The target was limonene-1,2-epoxide hydrolase, a bacterial enzyme. Its site comprised a helical face running from Ala49 to Ala61, the strand residues Tyr37 and Asn39, a loop bearing Val42, Lys43 and Ile45, and the C-terminal stretch from Ser126 to Leu130.

Target sequence: MTDTKEASEKLVRDFLGSWQGRSLETICSGFADNAVYRNVPVKPIEGIAAIRAIFQAFLDAFSDAKLDILALAAEPGLVLVERIDYFTMTDGRKVVLPVTGVFEVNNGKITRFSDYFDLADFERQSGIKL

Starting binder, a nanobody (VHH): EVQLVESGGGLVQPGGSLRLSCAASGRSISRFSMAWFRQAPGQEREFVAGIDGRLGIKLYADSVRGRFTNSRDNSKNTLYLQMNSLRAEDTAVYYCAAADRDFGLYDLLGPDYDYWGQGTLVTVSS

Every structure and effect described here was computationally predicted, not measured. Residues were numbered sequentially along each chain, without an antibody scheme. Each trial was made from, and compared with, the best design so far, termed the parent sequence.

In the starting model, Leu105 and Tyr106 of the binder's CDR3 formed backbone hydrogen bonds with the target's C-terminal stretch. Both also lay against target Ile54, as did binder Leu59 and Leu109. Binder Asp62, Arg65 and Asp107 formed salt bridges with target Arg52, Asp60 and Lys43, respectively.

In trial 1, scoring the mutation of isoleucine 57 to leucine suggested essentially unchanged binding. This CDR2 isoleucine had made no stable contact, and the leucine only grazed target Ala57, Ala61 and Ile128, probably burying too little surface to matter. The parent sequence was kept.

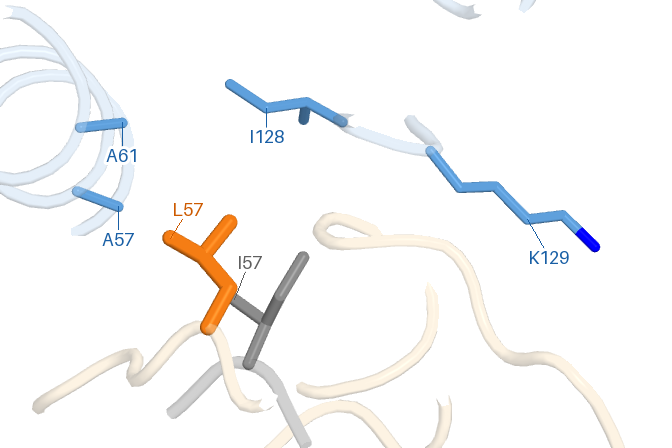
Isoleucine 57 to leucine near target Ala57, Ala61, Ile128 and Lys129, with the old side chain in gray, the new one in orange and target residues in blue. Only one of the repeated predictions is pictured each time, with dashes for its possible hydrogen bonds; a bond that most other predictions lack is treated as absent in the text.

In trial 2, the glycine 56 to aspartate variant was predicted to bind about as strongly as the parent sequence. Neither residue engaged the target from this CDR2 position, so the added charge had no evident partner there. The mutation was not retained.

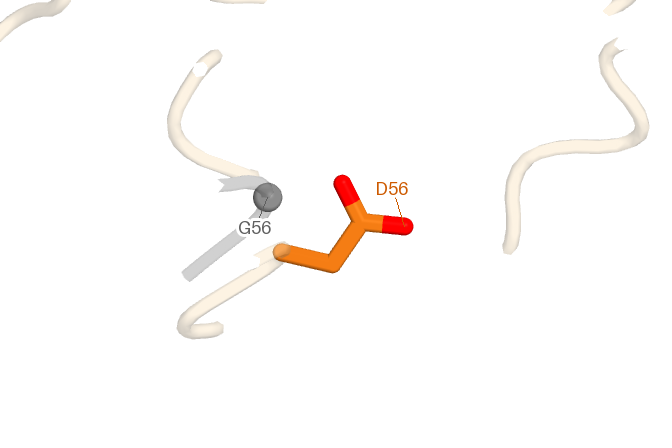
Glycine 56 to aspartate, with no target residue near enough to be drawn.

Trial 3 combined alanine 99 to valine, tyrosine 106 to phenylalanine and aspartate 112 to glutamate, and was flagged for a predicted gain in affinity. Without the hydroxyl, binder residue 106 lost its hydrogen bonds to target Tyr37 and Asn39. The ring still nestled among target Asn39, Val42, Ile45 and Ile54, now also meeting Tyr37 and Leu130, and the backbone bond to Leu130 persisted. The longer binder Glu112 reached target Lys43 to form a new salt bridge, while position 99 remained out of contact. Either a less polar ring in a largely hydrophobic pocket or the new charge pair could have explained the gain. All three mutations were carried forward.

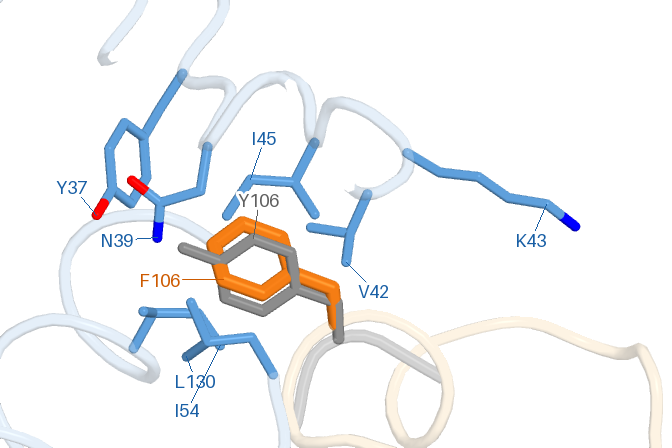
Tyrosine 106 to phenylalanine among target Tyr37, Asn39, Val42, Ile45, Ile54 and Leu130.

In trial 4, modelling leucine 109 to methionine suggested little change in binding. The methionine preserved the leucine's contacts with target Ile45 and Ile54 and extended to Ala50, but the salt bridge from binder Glu112 to target Lys43 disappeared. These differences may have offset each other, and the parent sequence stood.

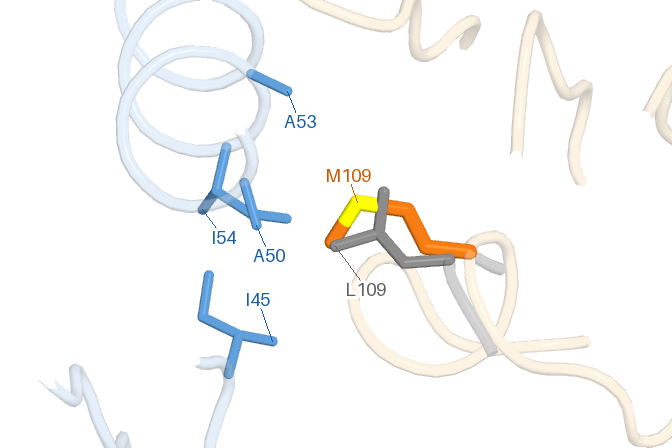
Leucine 109 to methionine beside target Ile45, Ala50, Ala53 and Ile54.

In trial 5, the variant carrying leucine 59 to valine, glycine 104 to asparagine and leucine 105 to isoleucine was predicted to bind far more weakly than the parent sequence, and was discarded. It could not be placed reliably on the target. Previously, binder Leu59 had rested on target Ala53 and Ile54, and binder Gly104 had skirted the target's C-terminus. Binder Leu105 had contacted target Ala57 and Phe58 while pairing its backbone with Lys129 and Leu130. Losing glycine's flexibility or adding a beta-branched residue might have disturbed that pairing, although no single mutation could be blamed.

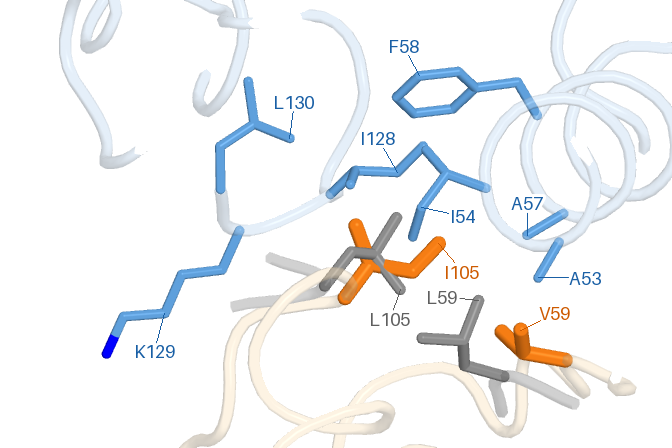
Leucine 105 to isoleucine and leucine 59 to valine, with target Ala53, Ile54, Ala57, Phe58, Lys129 and Leu130.

Trial 6 introduced arginine 54 to lysine, phenylalanine 106 to methionine and leucine 109 to alanine, and registered as roughly neutral for predicted affinity. Binder Met106 kept the backbone bond to target Leu130 and contact with Ile45 and Ile54, but exchanged Tyr37, Asn39 and Val42 for Lys43. Binder Ala109 no longer reached target Ile45 or Ile54, and binder Lys54 lost the arginine's faint contact with the C-terminal stretch. The salt bridge from binder Glu112 also went. The contacts did not readily explain why such losses were tolerated, and the parent sequence was kept.

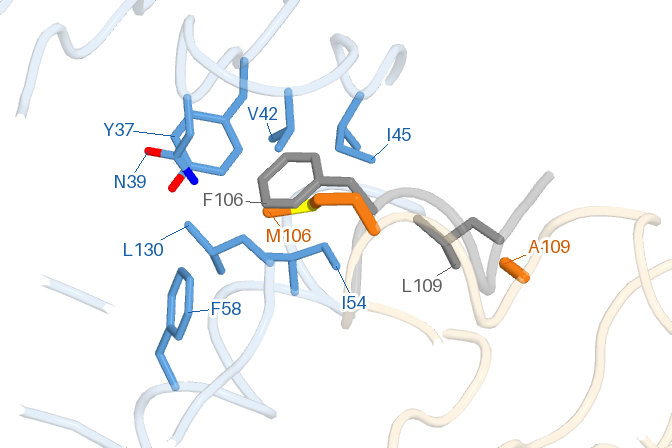
Phenylalanine 106 to methionine and leucine 109 to alanine, with target Tyr37, Asn39, Val42, Ile45, Ile54 and Leu130.

In trial 7, scoring aspartate 52 to glutamine, isoleucine 57 to leucine and phenylalanine 106 to valine suggested about the same binding. The small binder Val106 retained the backbone bond to target Leu130, but its packing was limited to Lys43 and Ile45. Binder residue 57 also loosened its contact with target Ile128. Binder Gln52, unlike the aspartate, hydrogen-bonded to the backbone of target Lys129, which may have compensated. None of the mutations was retained.

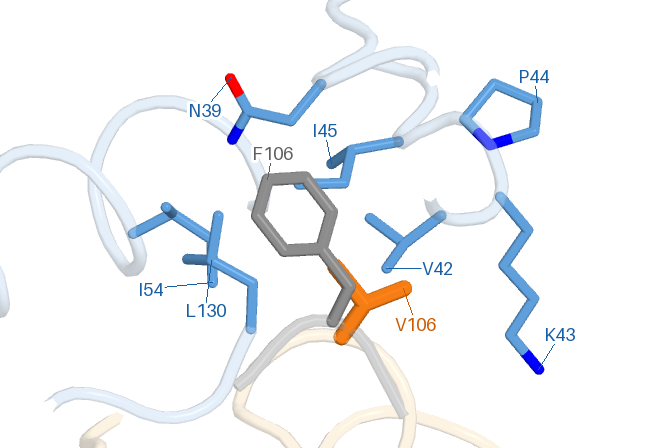
Phenylalanine 106 to valine near target Asn39, Val42, Lys43, Ile45, Ile54 and Leu130.

In trial 8, the arginine 31 to aspartate variant was predicted to bind more strongly than the parent sequence. Neither residue at this CDR1 position made steady contact, so the effect was presumably indirect, perhaps arising from overall charge or loop positioning. In CDR2, binder Arg54 gained a hydrogen bond to the backbone of target Gly127, and binder Leu55 and Ile57 settled against target Ile128 and Ala57, respectively. Binder Leu59 and Asp102 meanwhile drew back from target Ala53 and Lys129. The mutation was carried forward.

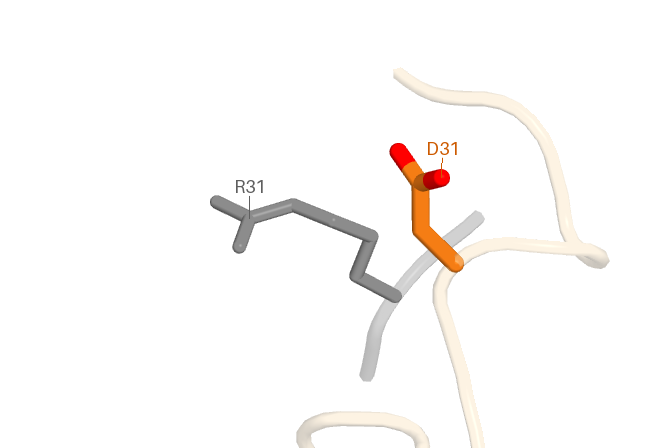
Arginine 31 to aspartate, with no target residue close enough to appear.

Trial 9 brought together isoleucine 57 to leucine, arginine 101 to valine and phenylalanine 103 to arginine, and was flagged for higher predicted affinity. Binder Leu57 stayed against target Ala61 and Ile128 but lost the isoleucine's contact with Ala57. Binder position 101 remained out of contact, and position 103 only brushed target Lys129 before and after. Among other shifts, binder Leu59, Arg65 and Leu105 gained contact with target Ala53, Arg52 and Ile54, respectively, while binder Arg54 lost its hydrogen bond. No clear cause emerged, particularly as Leu57 alone had been neutral in the starting design. All three mutations entered the parent sequence.

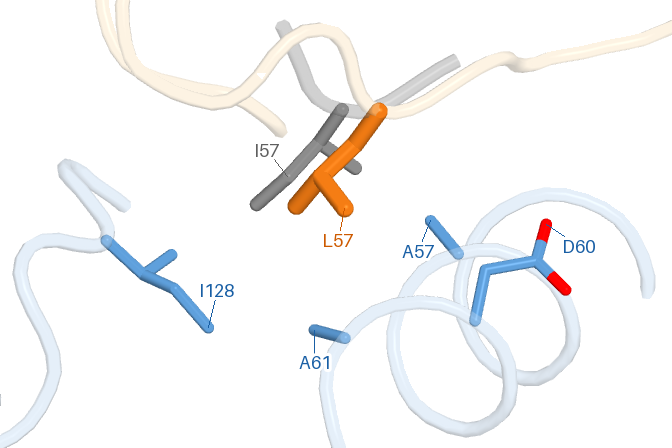
Isoleucine 57 to leucine beside target Ala57, Asp60, Ala61 and Ile128.

In trial 10, modelling serine 28 to threonine, arginine 103 to valine and phenylalanine 106 to valine pointed to essentially unchanged binding. Binder position 28 stayed off the interface and position 103 at its margin. Binder Val106 again traded the ring's broad contacts for target Lys43 and Ile45 while holding the backbone bond to Leu130, which suggested that the main chain might matter more here than the ring. The parent sequence was kept.

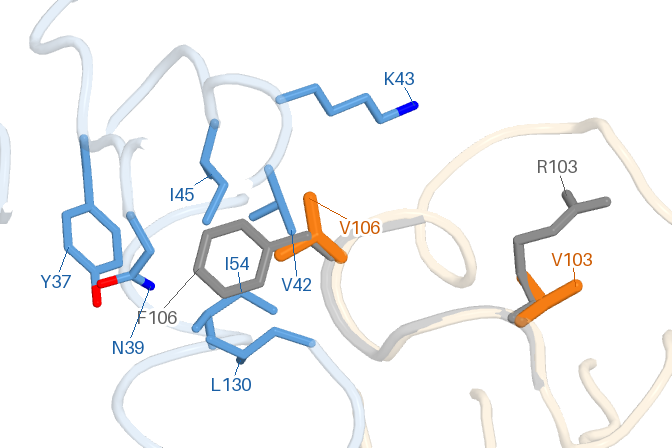
Phenylalanine 106 to valine and arginine 103 to valine, with target Tyr37, Asn39, Lys43, Ile45, Ile54 and Leu130.

In trial 11, the variant with leucine 57 to arginine, valine 101 to aspartate and leucine 105 to valine had far weaker predicted binding than the parent sequence, and was dropped. No dependable model of its complex emerged. Binder Val101 had made no steady contact, but binder Leu57 had occupied a nonpolar patch at target Ala61 and Ile128, where a charge might be unwelcome. Binder Leu105 had touched target Ile54 and paired with the C-terminal backbone. As in trial 5, a beta-branched residue at 105 accompanied a large loss, although neither trial isolated it.

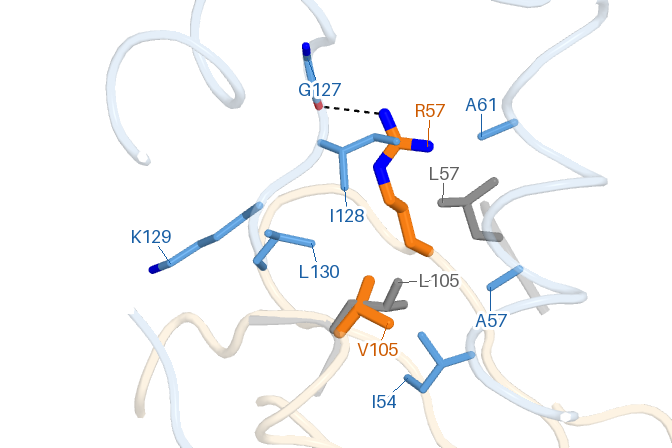
Leucine 105 to valine and leucine 57 to arginine, with target Ile54, Ala57, Ala61, Ile128, Lys129 and Leu130.

Trial 12 combined aspartate 102 to tyrosine, phenylalanine 106 to methionine and aspartate 107 to tyrosine, and showed no clear shift in computed affinity. Binder Tyr107 leaned on target Val42, Lys43 and Leu130 and hydrogen-bonded to the Lys43 backbone, where the aspartate had made only glancing contact. Binder Met106 kept its backbone bond and reached target Phe58 but gave up Tyr37 and Asn39, and position 102 remained marginal. Binder Leu105 and Leu109 lost contact with target Ile54 and Ile45, respectively, possibly cancelling any benefit. The parent sequence stood.

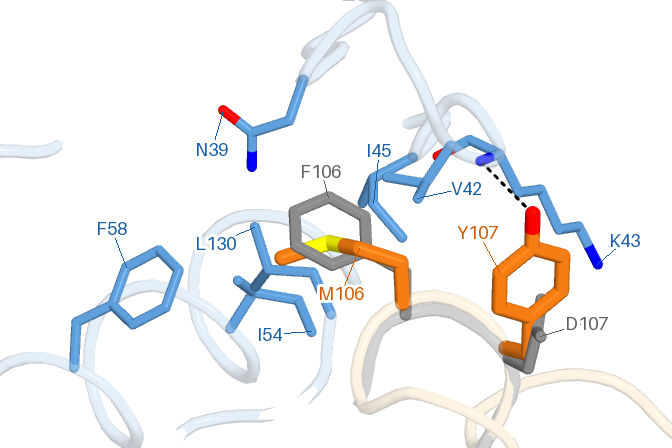
Phenylalanine 106 to methionine and aspartate 107 to tyrosine, with target Val42, Lys43, Ile45, Ile54, Phe58 and Leu130.

In trial 13, scoring arginine 103 to histidine, aspartate 107 to serine and leucine 109 to threonine suggested far poorer binding, and the variant was set aside. Its position on the target was uncertain. Binder Arg103 and Asp107 had been peripheral, whereas binder Leu109 had covered target Ile45, Ala50 and Ile54. A polar, beta-branched threonine may have suited that hydrophobic surface badly. Lost bulk alone was an unlikely cause, since alanine had been tolerated in trial 6, and the other two mutations may have contributed.

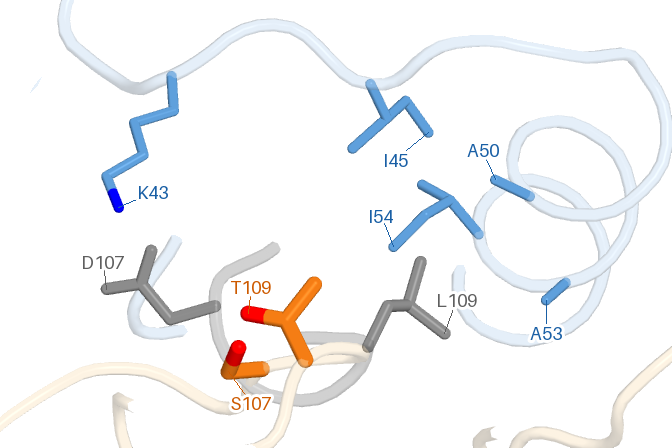
Leucine 109 to threonine and aspartate 107 to serine, overlaid on the pose of the parent sequence, with target Lys43, Ile45, Ala50, Ala53 and Ile54.

In trial 14, the variant bearing arginine 54 to serine, leucine 57 to isoleucine and leucine 59 to isoleucine was predicted to bind more weakly than the parent sequence. Binder Ser54 scarcely reached target Lys129, against which the arginine had lain, and binder Ile57 kept target Ile128 but lost Ala61. Binder Ile59 added target Ala57 to Ala53 and Ile54, while framework contacts shifted and binder Leu105 left target Ile54. Thinner packing at binder positions 54 and 57 was one plausible cause. The mutations were not retained.

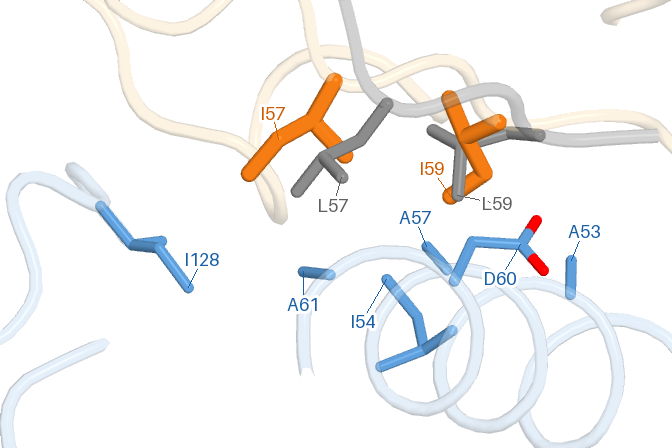
Leucine 59 to isoleucine and leucine 57 to isoleucine, with target Ala53, Ile54, Ala57, Ala61 and Ile128.

Trial 15 introduced leucine 55 to tryptophan, aspartate 102 to tyrosine and glycine 104 to arginine, and was flagged for a predicted loss of affinity. Binder Trp55 kept the leucine's contacts with target Gly127 and Ile128, adding Met89 and a hydrogen bond to the Gly127 backbone, while position 102 stayed peripheral. Where the glycine had hardly met the target, binder Arg104 pressed against target Val42, Lys129 and Leu130 and formed a salt bridge with Glu123. It also brought positive charge close to target Lys129, and binder Arg54, Leu105 and Phe106 lost contact with target Lys129, Ile54 and Asn39, respectively. Repulsion or crowding may have outweighed the added contacts, and the parent sequence was kept.

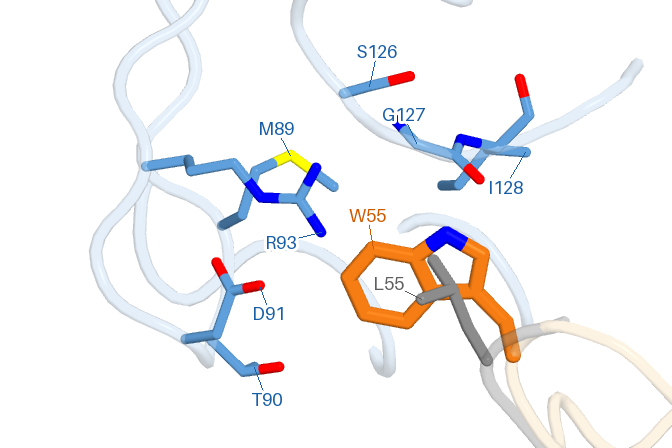
Leucine 55 to tryptophan near target Met89, Ser126, Gly127 and Ile128.

The best design was therefore that of trial 9, which also carried the mutations of trials 3 and 8. It differed from the start at Asp31, Leu57, Val99, Val101, Arg103, Phe106 and Glu112. Its predicted binding was far better, and its interface was modelled with confidence.

Final sequence: EVQLVESGGGLVQPGGSLRLSCAASGRSISDFSMAWFRQAPGQEREFVAGIDGRLGLKLYADSVRGRFTNSRDNSKNTLYLQMNSLRAEDTAVYYCAAVDVDRGLFDLLGPEYDYWGQGTLVTVSS

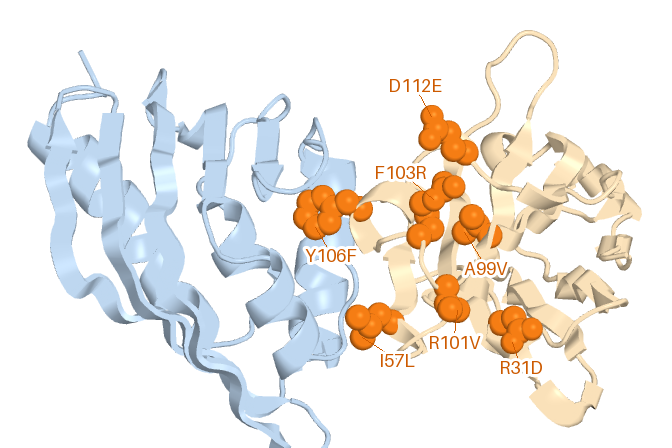
The final complex, with the target in pale blue, the binder in pale orange and side chains that differ from the start as orange spheres.

Overall, the predictions favored a binder whose residues 105 and 106 paired through the backbone with target Lys129 and Leu130, with hydrophobic side chains at binder positions 59, 105, 106 and 109 gathered around target Ile54. Leucine was the preferred residue at 105. Position 106 was more permissive, with methionine or valine matching phenylalanine in combined variants, and 109 accepted leucine, methionine or, alongside other mutations, alanine. Binder leucines at 55 and 57 covered target Ile128, and the acidic binder residues Asp62 and Glu112 met target Arg52 and Lys43. Away from the interface, aspartate was favored over arginine at binder position 31.

The predictions disfavored variants with a beta-branched residue at binder position 105, asparagine or arginine in place of Gly104, arginine at 57, threonine at 109 or serine at 54. Each of these appeared only with other mutations, so they remained cautions rather than isolated effects.